# Mutating a nanobody against a Snodgrassella imm11 family protein

The surface covered by this nanobody combined an exposed strand, a patch of hydrophobic side chains and neighbouring loops. It belonged to an imm11 family protein from an unclassified Snodgrassella, possibly just one domain of it.

Target: SFDFYRCCGFIVISPRLATLLSSYKDFLKDVQLLDANVVINGQNHSGFKALNILRMLSCIDVDKSDSEPLLANLPDSPLWFTKIVFKQNIVEDFCMARCQESEEHIVMSDKLRQFFIENNIKGIDL

Starting nanobody: QVQLQESGGGLVQAGGSLRLSCAASGSPVSEADVTWYRQAPGKQREWVATMLSDGTLIYASSVEGRFTLSRDNAKNTVYLQMNSLKPEDTAVYYCNLYRNGRSYWGQGTQVTVSS

Modelled complex:
Amino acid sequence: SFDFYRCCGFIVISPRLATLLSSYKDFLKDVQLLDANVVINGQNHSGFKALNILRMLSCIDVDKSDSEPLLANLPDSPLWFTKIVFKQNIVEDFCMARCQESEEHIVMSDKLRQFFIENNIKGIDL
Amino acid sequence: QVQLQESGGGLVQAGGSLRLSCAASGSPVSEADVTWYRQAPGKQREWVATMLSDGTLIYASSVEGRFTLSRDNAKNTVYLQMNSLKPEDTAVYYCNLYRNGRSYWGQGTQVTVSS
């Protein structure tokens, strides 16, 4: 059983993790928790939440990173990164945010990351 | 090189049905997480439903019971069956494929539900 299901810029979390994050200071300023229905082997499982991450930060140092347009036939499409260098000194007043340069990339504050470790959150590499 | 093509959109009356297809090339859908998003004009992109590579299905509460995901591995295609359509389902529907830390997007297909 996992507390964190990562997929395609979209995150679904267990009821346990939803409870923990609902009480984490300022988390709900960055993220909405949306009800989700999870179906495994044809059976519904309730209580899971999807994360709608509202906070957007400039996280990627594009000049030091390697990228190309994601859609070759649309040159102004979002960038695909083959090597990512993150900016130093990102704003410290966030818990969780999407990167403006590539929205599927999600960053967490060091404090939230340590909170995950302390609570033995499963299903995410920290 | 992974490419996605959405199809199956169109104009339908409220209460009707449509089936969207997300056909992939360059990556097997059976080894990927495939997500449908939708975006109405002037609104933020909204998550609709996700099929994880292990077959787990996850639906937004707004579409639960009305929309159903399925896939055909032989055709490398994921389907979104949309029943009991409402005018608020009107949007461009986008398919996203996520595999090995990389995300790919289709160009979208328009769904318009008239009253």
């Amino acid at each position: 059983s996992f507390d964190f299901y990562r997929c395609c810029g979209f995150i679904v979390i267990s009821p346990r993790l939803a409870t923990l994050l609902s009480s984490y200071k300022d988390f709900l300023k960055d993220v909405q928790l949306l009800d989700a229905n999870v179906v495994i082997n044809g059976q519904n499982h309730s209580g899971f939440k999807a994360l709608n991450i509202l906070r957007m930060l400039s996280c990627i140092d594009v000049d030091k990173s390697d990228s190309e347009p994601l859609l070759a036939n649309l040159p102004d499409s979002p960038l695909w990164f083959t090597k990512i260098v993150f900016k130093q000194n990102i704003v410290e007043d966030f818990c969780m945010a999407r990167c403006q340069e590539s929205e599927e990339h999600i960053v967490m504050s060091d404090k939230l990351r340590q909170f995950f470790i302390e609570n033995n959150i499963k299903g995410i590499d920290l | 090189q992974v490419q996605l093509q959405e199809s199956g959109g169109g104009l339908v009356q409220a209460g009707g049905s449509l089936r969207l297809s997300c056909a992939a090339s360059g990556s097997p859908v059976s080894e990927a997480d495939v997500t449908w998003y939708r975006q109405a004009p002037g609104k933020q992109r909204e998550w609709v439903a996700t099929m994880l590579s292990d077959g787990t299905l996850i639906y937004a509460s707004s579409v639960e019971g009305r929309f159903t995901l399925s896939r055909d591995n032989a055709k490398n295609t994921v389907y979104l069956q949309m029943n009991s359509l409402k005018p608020e389902d009107t949007a461009v529907y986008y398919c996203n494929l996520y595999r090995n830390g990389r995300s790919y997007w289709g160009q979208g297909t328009q769904v318009t539900v008239s009253s």

All structures and outcomes here were computed, with each mutation's effect inferred from a predicted complex and never measured. Numbering runs sequentially along each chain, without an antibody scheme.

Initially, the binder's CDR2 ran along target N37 to I40, while framework W47 rested on target F10, A36 and A50. Each mutant was built on and compared with the reference, the best design up to that point.

## 1. R102L

The R102L mutant was classed as affinity-neutral in the prediction. The CDR3 arginine had leaned on target W80, whereas leucine found no lasting partner. That contact apparently contributed little in the starting design, which remained the reference.

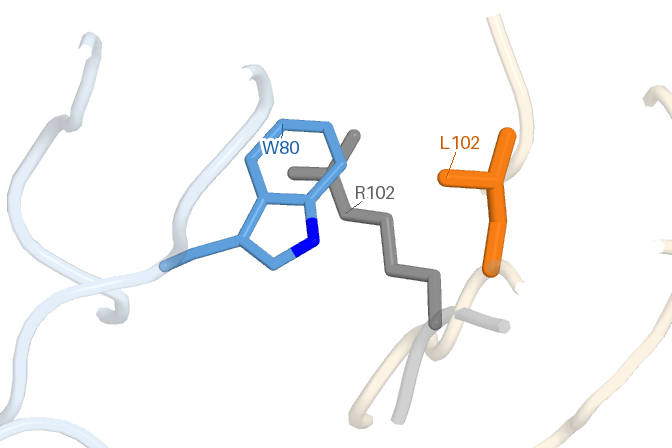
R102L beside target W80, with the old side chain gray, the new one orange and target residues blue. These views use one predicted model apiece and draw its polar contacts as dashes; only those that persist from model to model count as bonds in the text.

## 2. L52I

Basically, L52I left predicted binding where it was. This CDR2 leucine had packed against target C7, which isoleucine only grazed. The fit to C7 seemed unimportant, and leucine stayed.

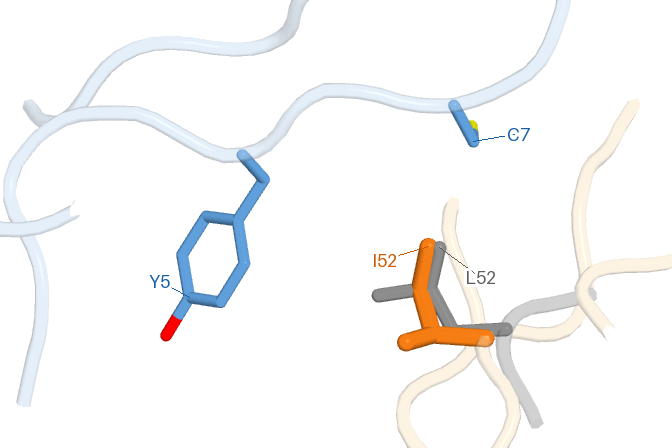
L52I with target Y5 and C7.

## 3. G55F

With G55F, the modelled interaction was essentially undisturbed. Glycine and phenylalanine both merely brushed target V39 from CDR2, so the ring added no real packing. Binder E64 lost its hydrogen bond to target N37 without evident cost. The reference was unchanged.

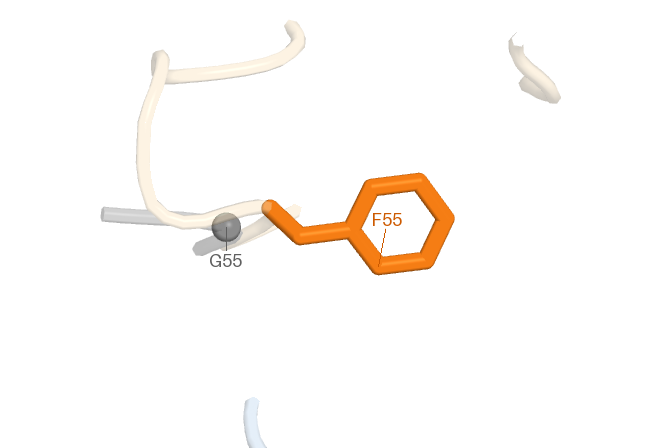
G55F, with no target residue close enough to draw.

## 4. D33R

D33R was predicted to make the binder less potent than the reference. The CDR1 aspartate had sat against target C7; with arginine, the complex could not be placed reliably. A longer, positive side chain may have been unwelcome near target R6.

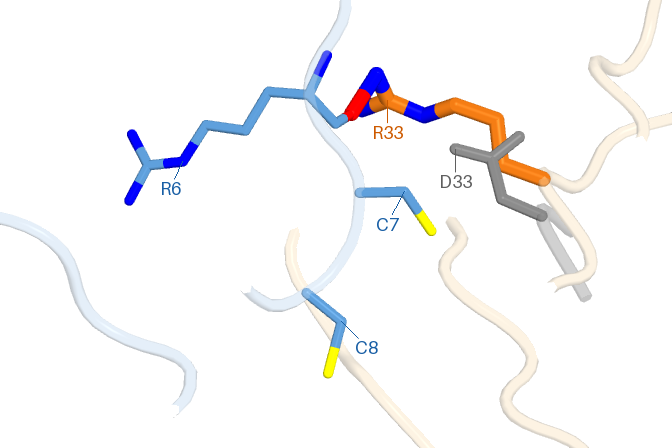
D33R with target R6, C7 and C8.

## 5. L57P

The prediction classed L57P as strongly affinity-reducing. This CDR2 leucine had formed a backbone hydrogen bond with target V39, as paired strands do, and the mutant had no dependable binding arrangement. Proline lacks an amide hydrogen and restricts the backbone, either of which could spoil such pairing.

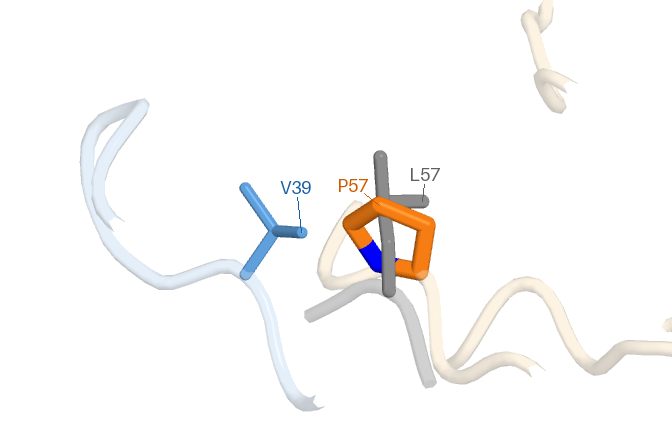
L57P with target V39.

## 6. L57V

L57V pushed predicted binding downward. Valine could in principle keep the backbone bond to target V39, yet its placement was uncertain. The side chain therefore seemed to matter too, perhaps by supporting the shape of CDR2.

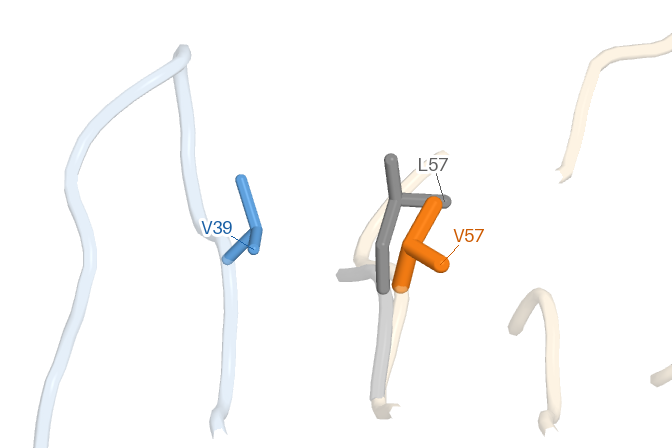
L57V with target V39.

## 7. I58Y

I58Y undermined the modelled interaction. The CDR2 isoleucine had nestled against target V12 and V38, and tyrosine yielded no convincing complex. Its larger ring and polar hydroxyl probably suited this hydrophobic patch poorly.

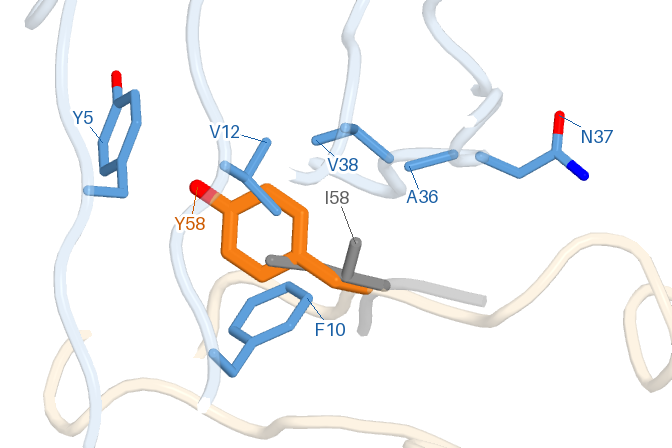
I58Y with target F10, V12, V38 and their neighbours.

## 8. Y59P

Y59P was expected to leave the binder far less potent. In CDR2, tyrosine had both packed on target V39 and bonded backbone to backbone with target N37. Proline left the binding geometry unresolved, plausibly because it removed the ring and disturbed strand pairing at once.

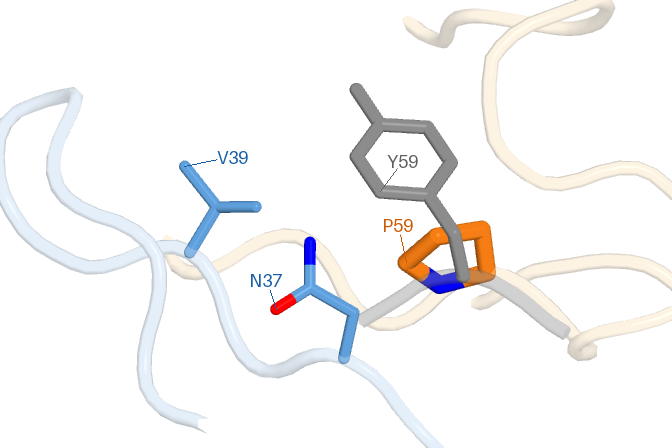
Y59P with target N37 and V39.

## 9. T35E

T35E fell into the affinity-reducing class in the prediction. The CDR1 threonine had no persistent target contact, and the mutant could not be positioned with confidence, so contacts did not explain the loss. Glutamate may have crowded a charge against the target loop around F10.

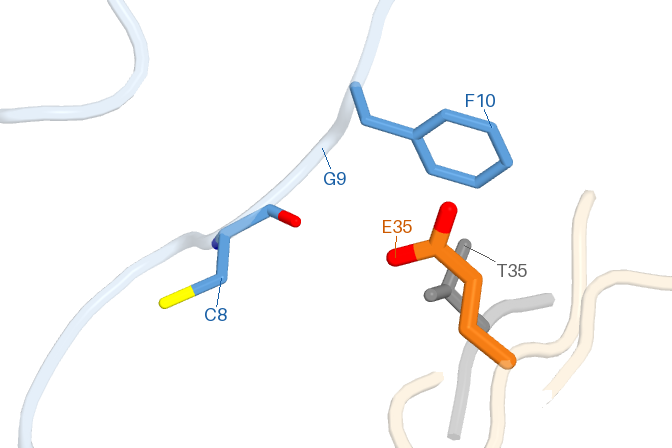
T35E with target C8, G9 and F10.

## 10. L57W

L57W lowered predicted binding. Where leucine had paired with the backbone of target V39, tryptophan gave no trustworthy arrangement. As the smaller valine had also fallen short, shape seemed to count for more than sheer hydrophobic bulk.

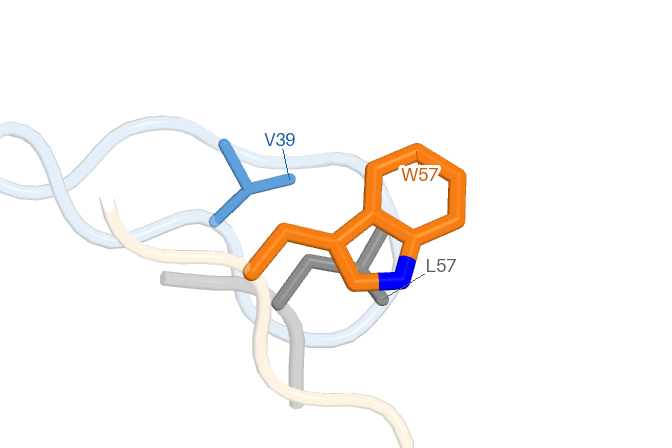
L57W with target V39.

## 11. L57A

L57A severely weakened the modelled interaction, leaving the pairing with target V39 in doubt. Alanine keeps its amide hydrogen, yet fared worse than valine or tryptophan. Position 57 apparently needed both a suitable backbone and a substantial side chain, with leucine the best fit tried.

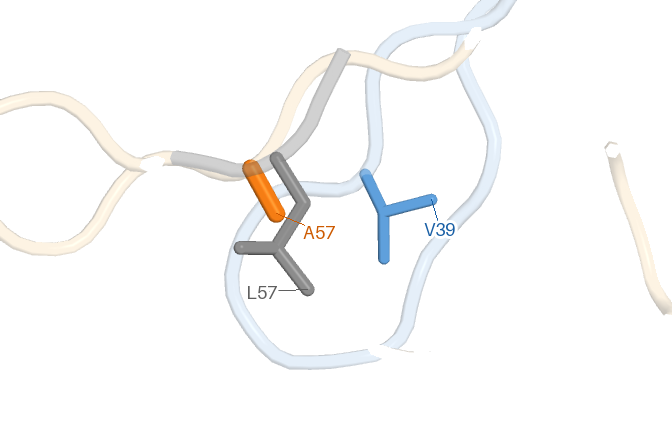
L57A with target V39.

## 12. S103A

S103A left the binder about equally potent in the prediction. The CDR3 serine had skimmed target L70 and E104, while alanine settled against E104. The hydroxyl seemed dispensable and the small new contact insufficient, so the starting design remained the reference.

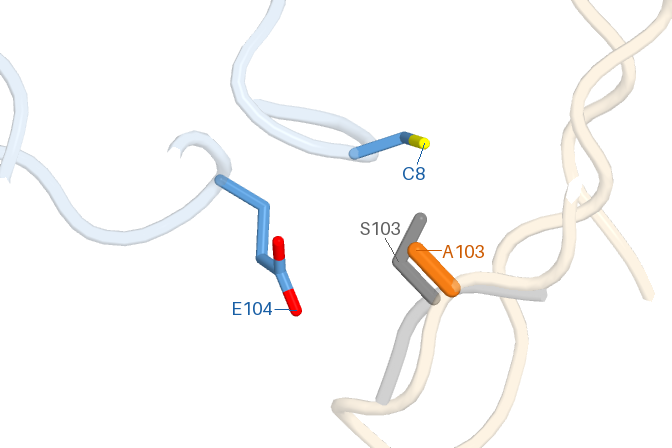
S103A with target C8 and E104.

## 13. S103W

The prediction classed S103W as strongly affinity-enhancing. Where serine had hardly reached the target, tryptophan packed against its R98, E103 and E104. These charged residues have hydrocarbon stems on which a broad ring can rest, a surface alanine was probably too small to cover.

Elsewhere, binder D33 and L52 gained packing against target R6, and D33 formed a salt bridge with it. The benefit may thus have come partly from a resettled interface. This mutant became the reference.

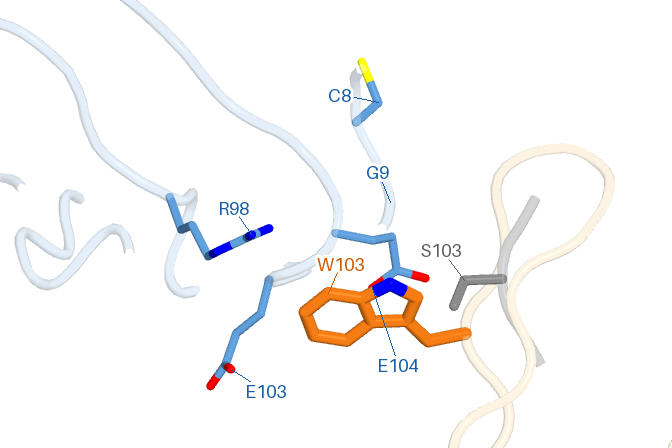
S103W with target C8, G9, R98, E103 and E104.

## 14. T50P

T50P drove predicted binding sharply downward. In the reference, this CDR2 threonine packed on target F10; with proline, no reliable complex emerged. Proline may have distorted the strand that presented CDR2, beyond altering that contact.

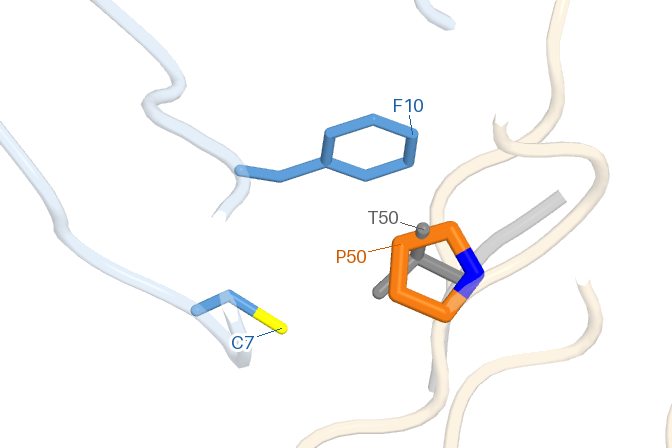
T50P with target C7 and F10.

## 15. L52E

L52E badly undermined the modelled interaction. Leucine had been lying against target R6, and although glutamate might seem a natural partner for arginine, the mutant's placement was unclear. Given the earlier tolerance of isoleucine, this position probably preferred hydrophobic packing to another acid near binder D33.

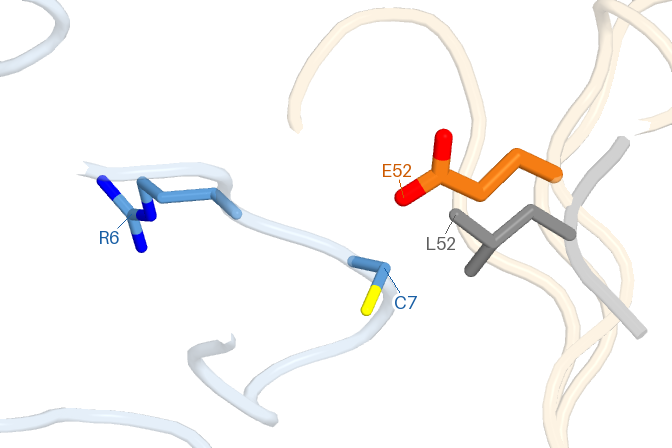
L52E with target R6 and C7.

## 16. Y98I

Y98I was predicted to render the binder much less potent. The CDR3 tyrosine had covered target C8 and G9, but isoleucine retained only G9, and binder D33 stopped packing on target R6. A branched side chain may have been a poor substitute for a flat ring against this loop.

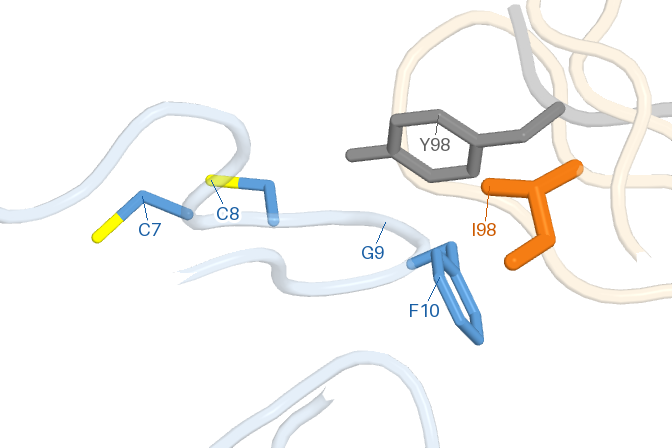
Y98I with target C7, C8, G9 and F10.

## 17. Y98F

Y98F earned a predicted classification of affinity-enhancing. Like isoleucine, phenylalanine kept target G9 and gave up C8, so losing C8 could not alone explain the previous result. The site appeared to favor a ring without a hydroxyl, though the contacts did not show why. Y98F joined S103W in the reference.

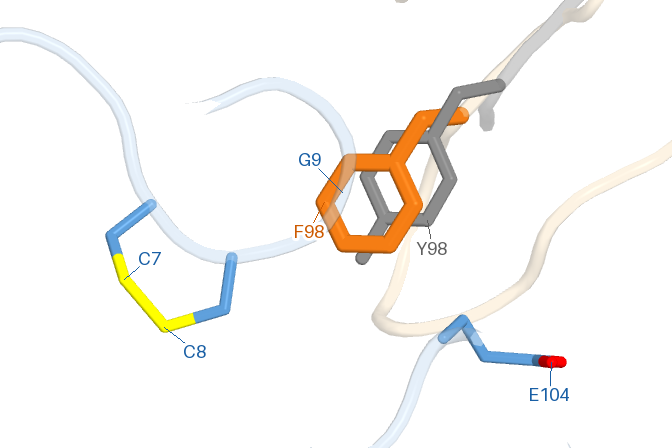
Y98F with target C7, C8, G9 and E104.

## 18. R102F

R102F sent predicted binding steeply downward. In this reference, arginine packed on target W80 and hydrogen-bonded to the backbone of target F81. Phenylalanine kept the packing but could not supply the bond. Leucine had been tolerated in the starting design, which lacked that bond, so arginine's value may have depended on the surrounding interface.

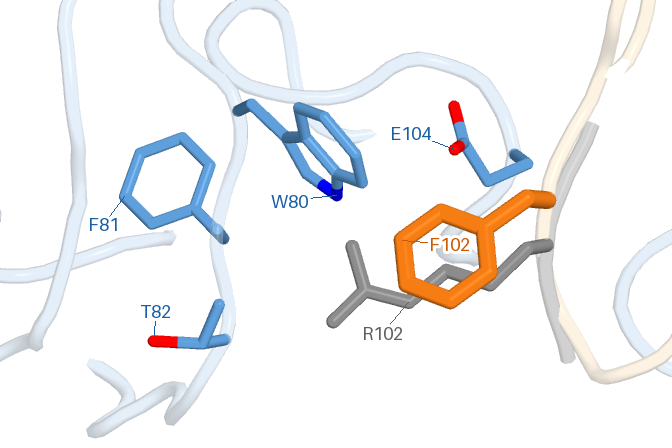
R102F with target W80, F81, T82 and E104.

## The resulting design

The best design overall carried Y98F+S103W. Its predicted binding was far better than the starting nanobody's, with moderate confidence in the modelled interface.

Final nanobody: QVQLQESGGGLVQAGGSLRLSCAASGSPVSEADVTWYRQAPGKQREWVATMLSDGTLIYASSVEGRFTLSRDNAKNTVYLQMNSLKPEDTAVYYCNLFRNGRWYWGQGTQVTVSS

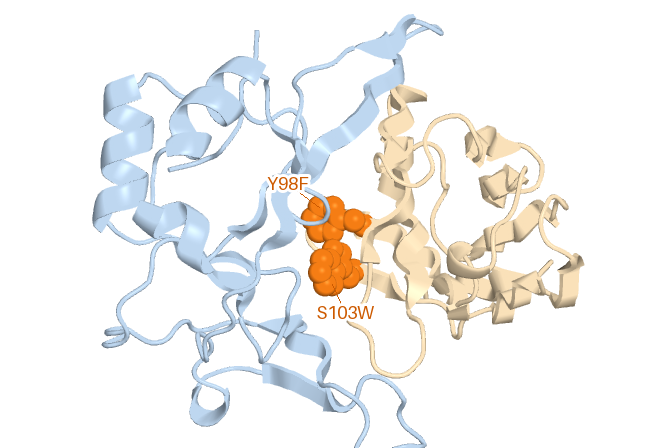
The final complex, with the target pale blue, the binder pale orange and the side chains changed from the start as orange spheres.

## What the predictions favored for this target

The predictions favored a CDR2 paired with the target's strand, through backbone bonds from binder L57 and Y59 to target V39 and N37. Leucine suited position 57, and isoleucine at 58 fitted target F10, V12 and V38. Binder W47 and T50 also covered target F10.

In CDR3, they favored tryptophan at 103 against target G9, R98, E103 and E104, phenylalanine at 98 over target G9, and arginine at 102 reaching target W80 and the F81 backbone. Target R6 was met by an acid at binder 33, a hydrophobic side chain at 52 and a hydrogen bond from S53. Binder R45 added a salt bridge to target E103, though its contribution went untested.

The binder changes to avoid, by these predictions, were proline at 50, 57 or 59, smaller or bulkier replacements for L57, tyrosine at 58, arginine at 33, glutamate at 35 or 52, and loss of the ring at 98. Once R102 bonded to the target's backbone, phenylalanine there was also strongly disfavored.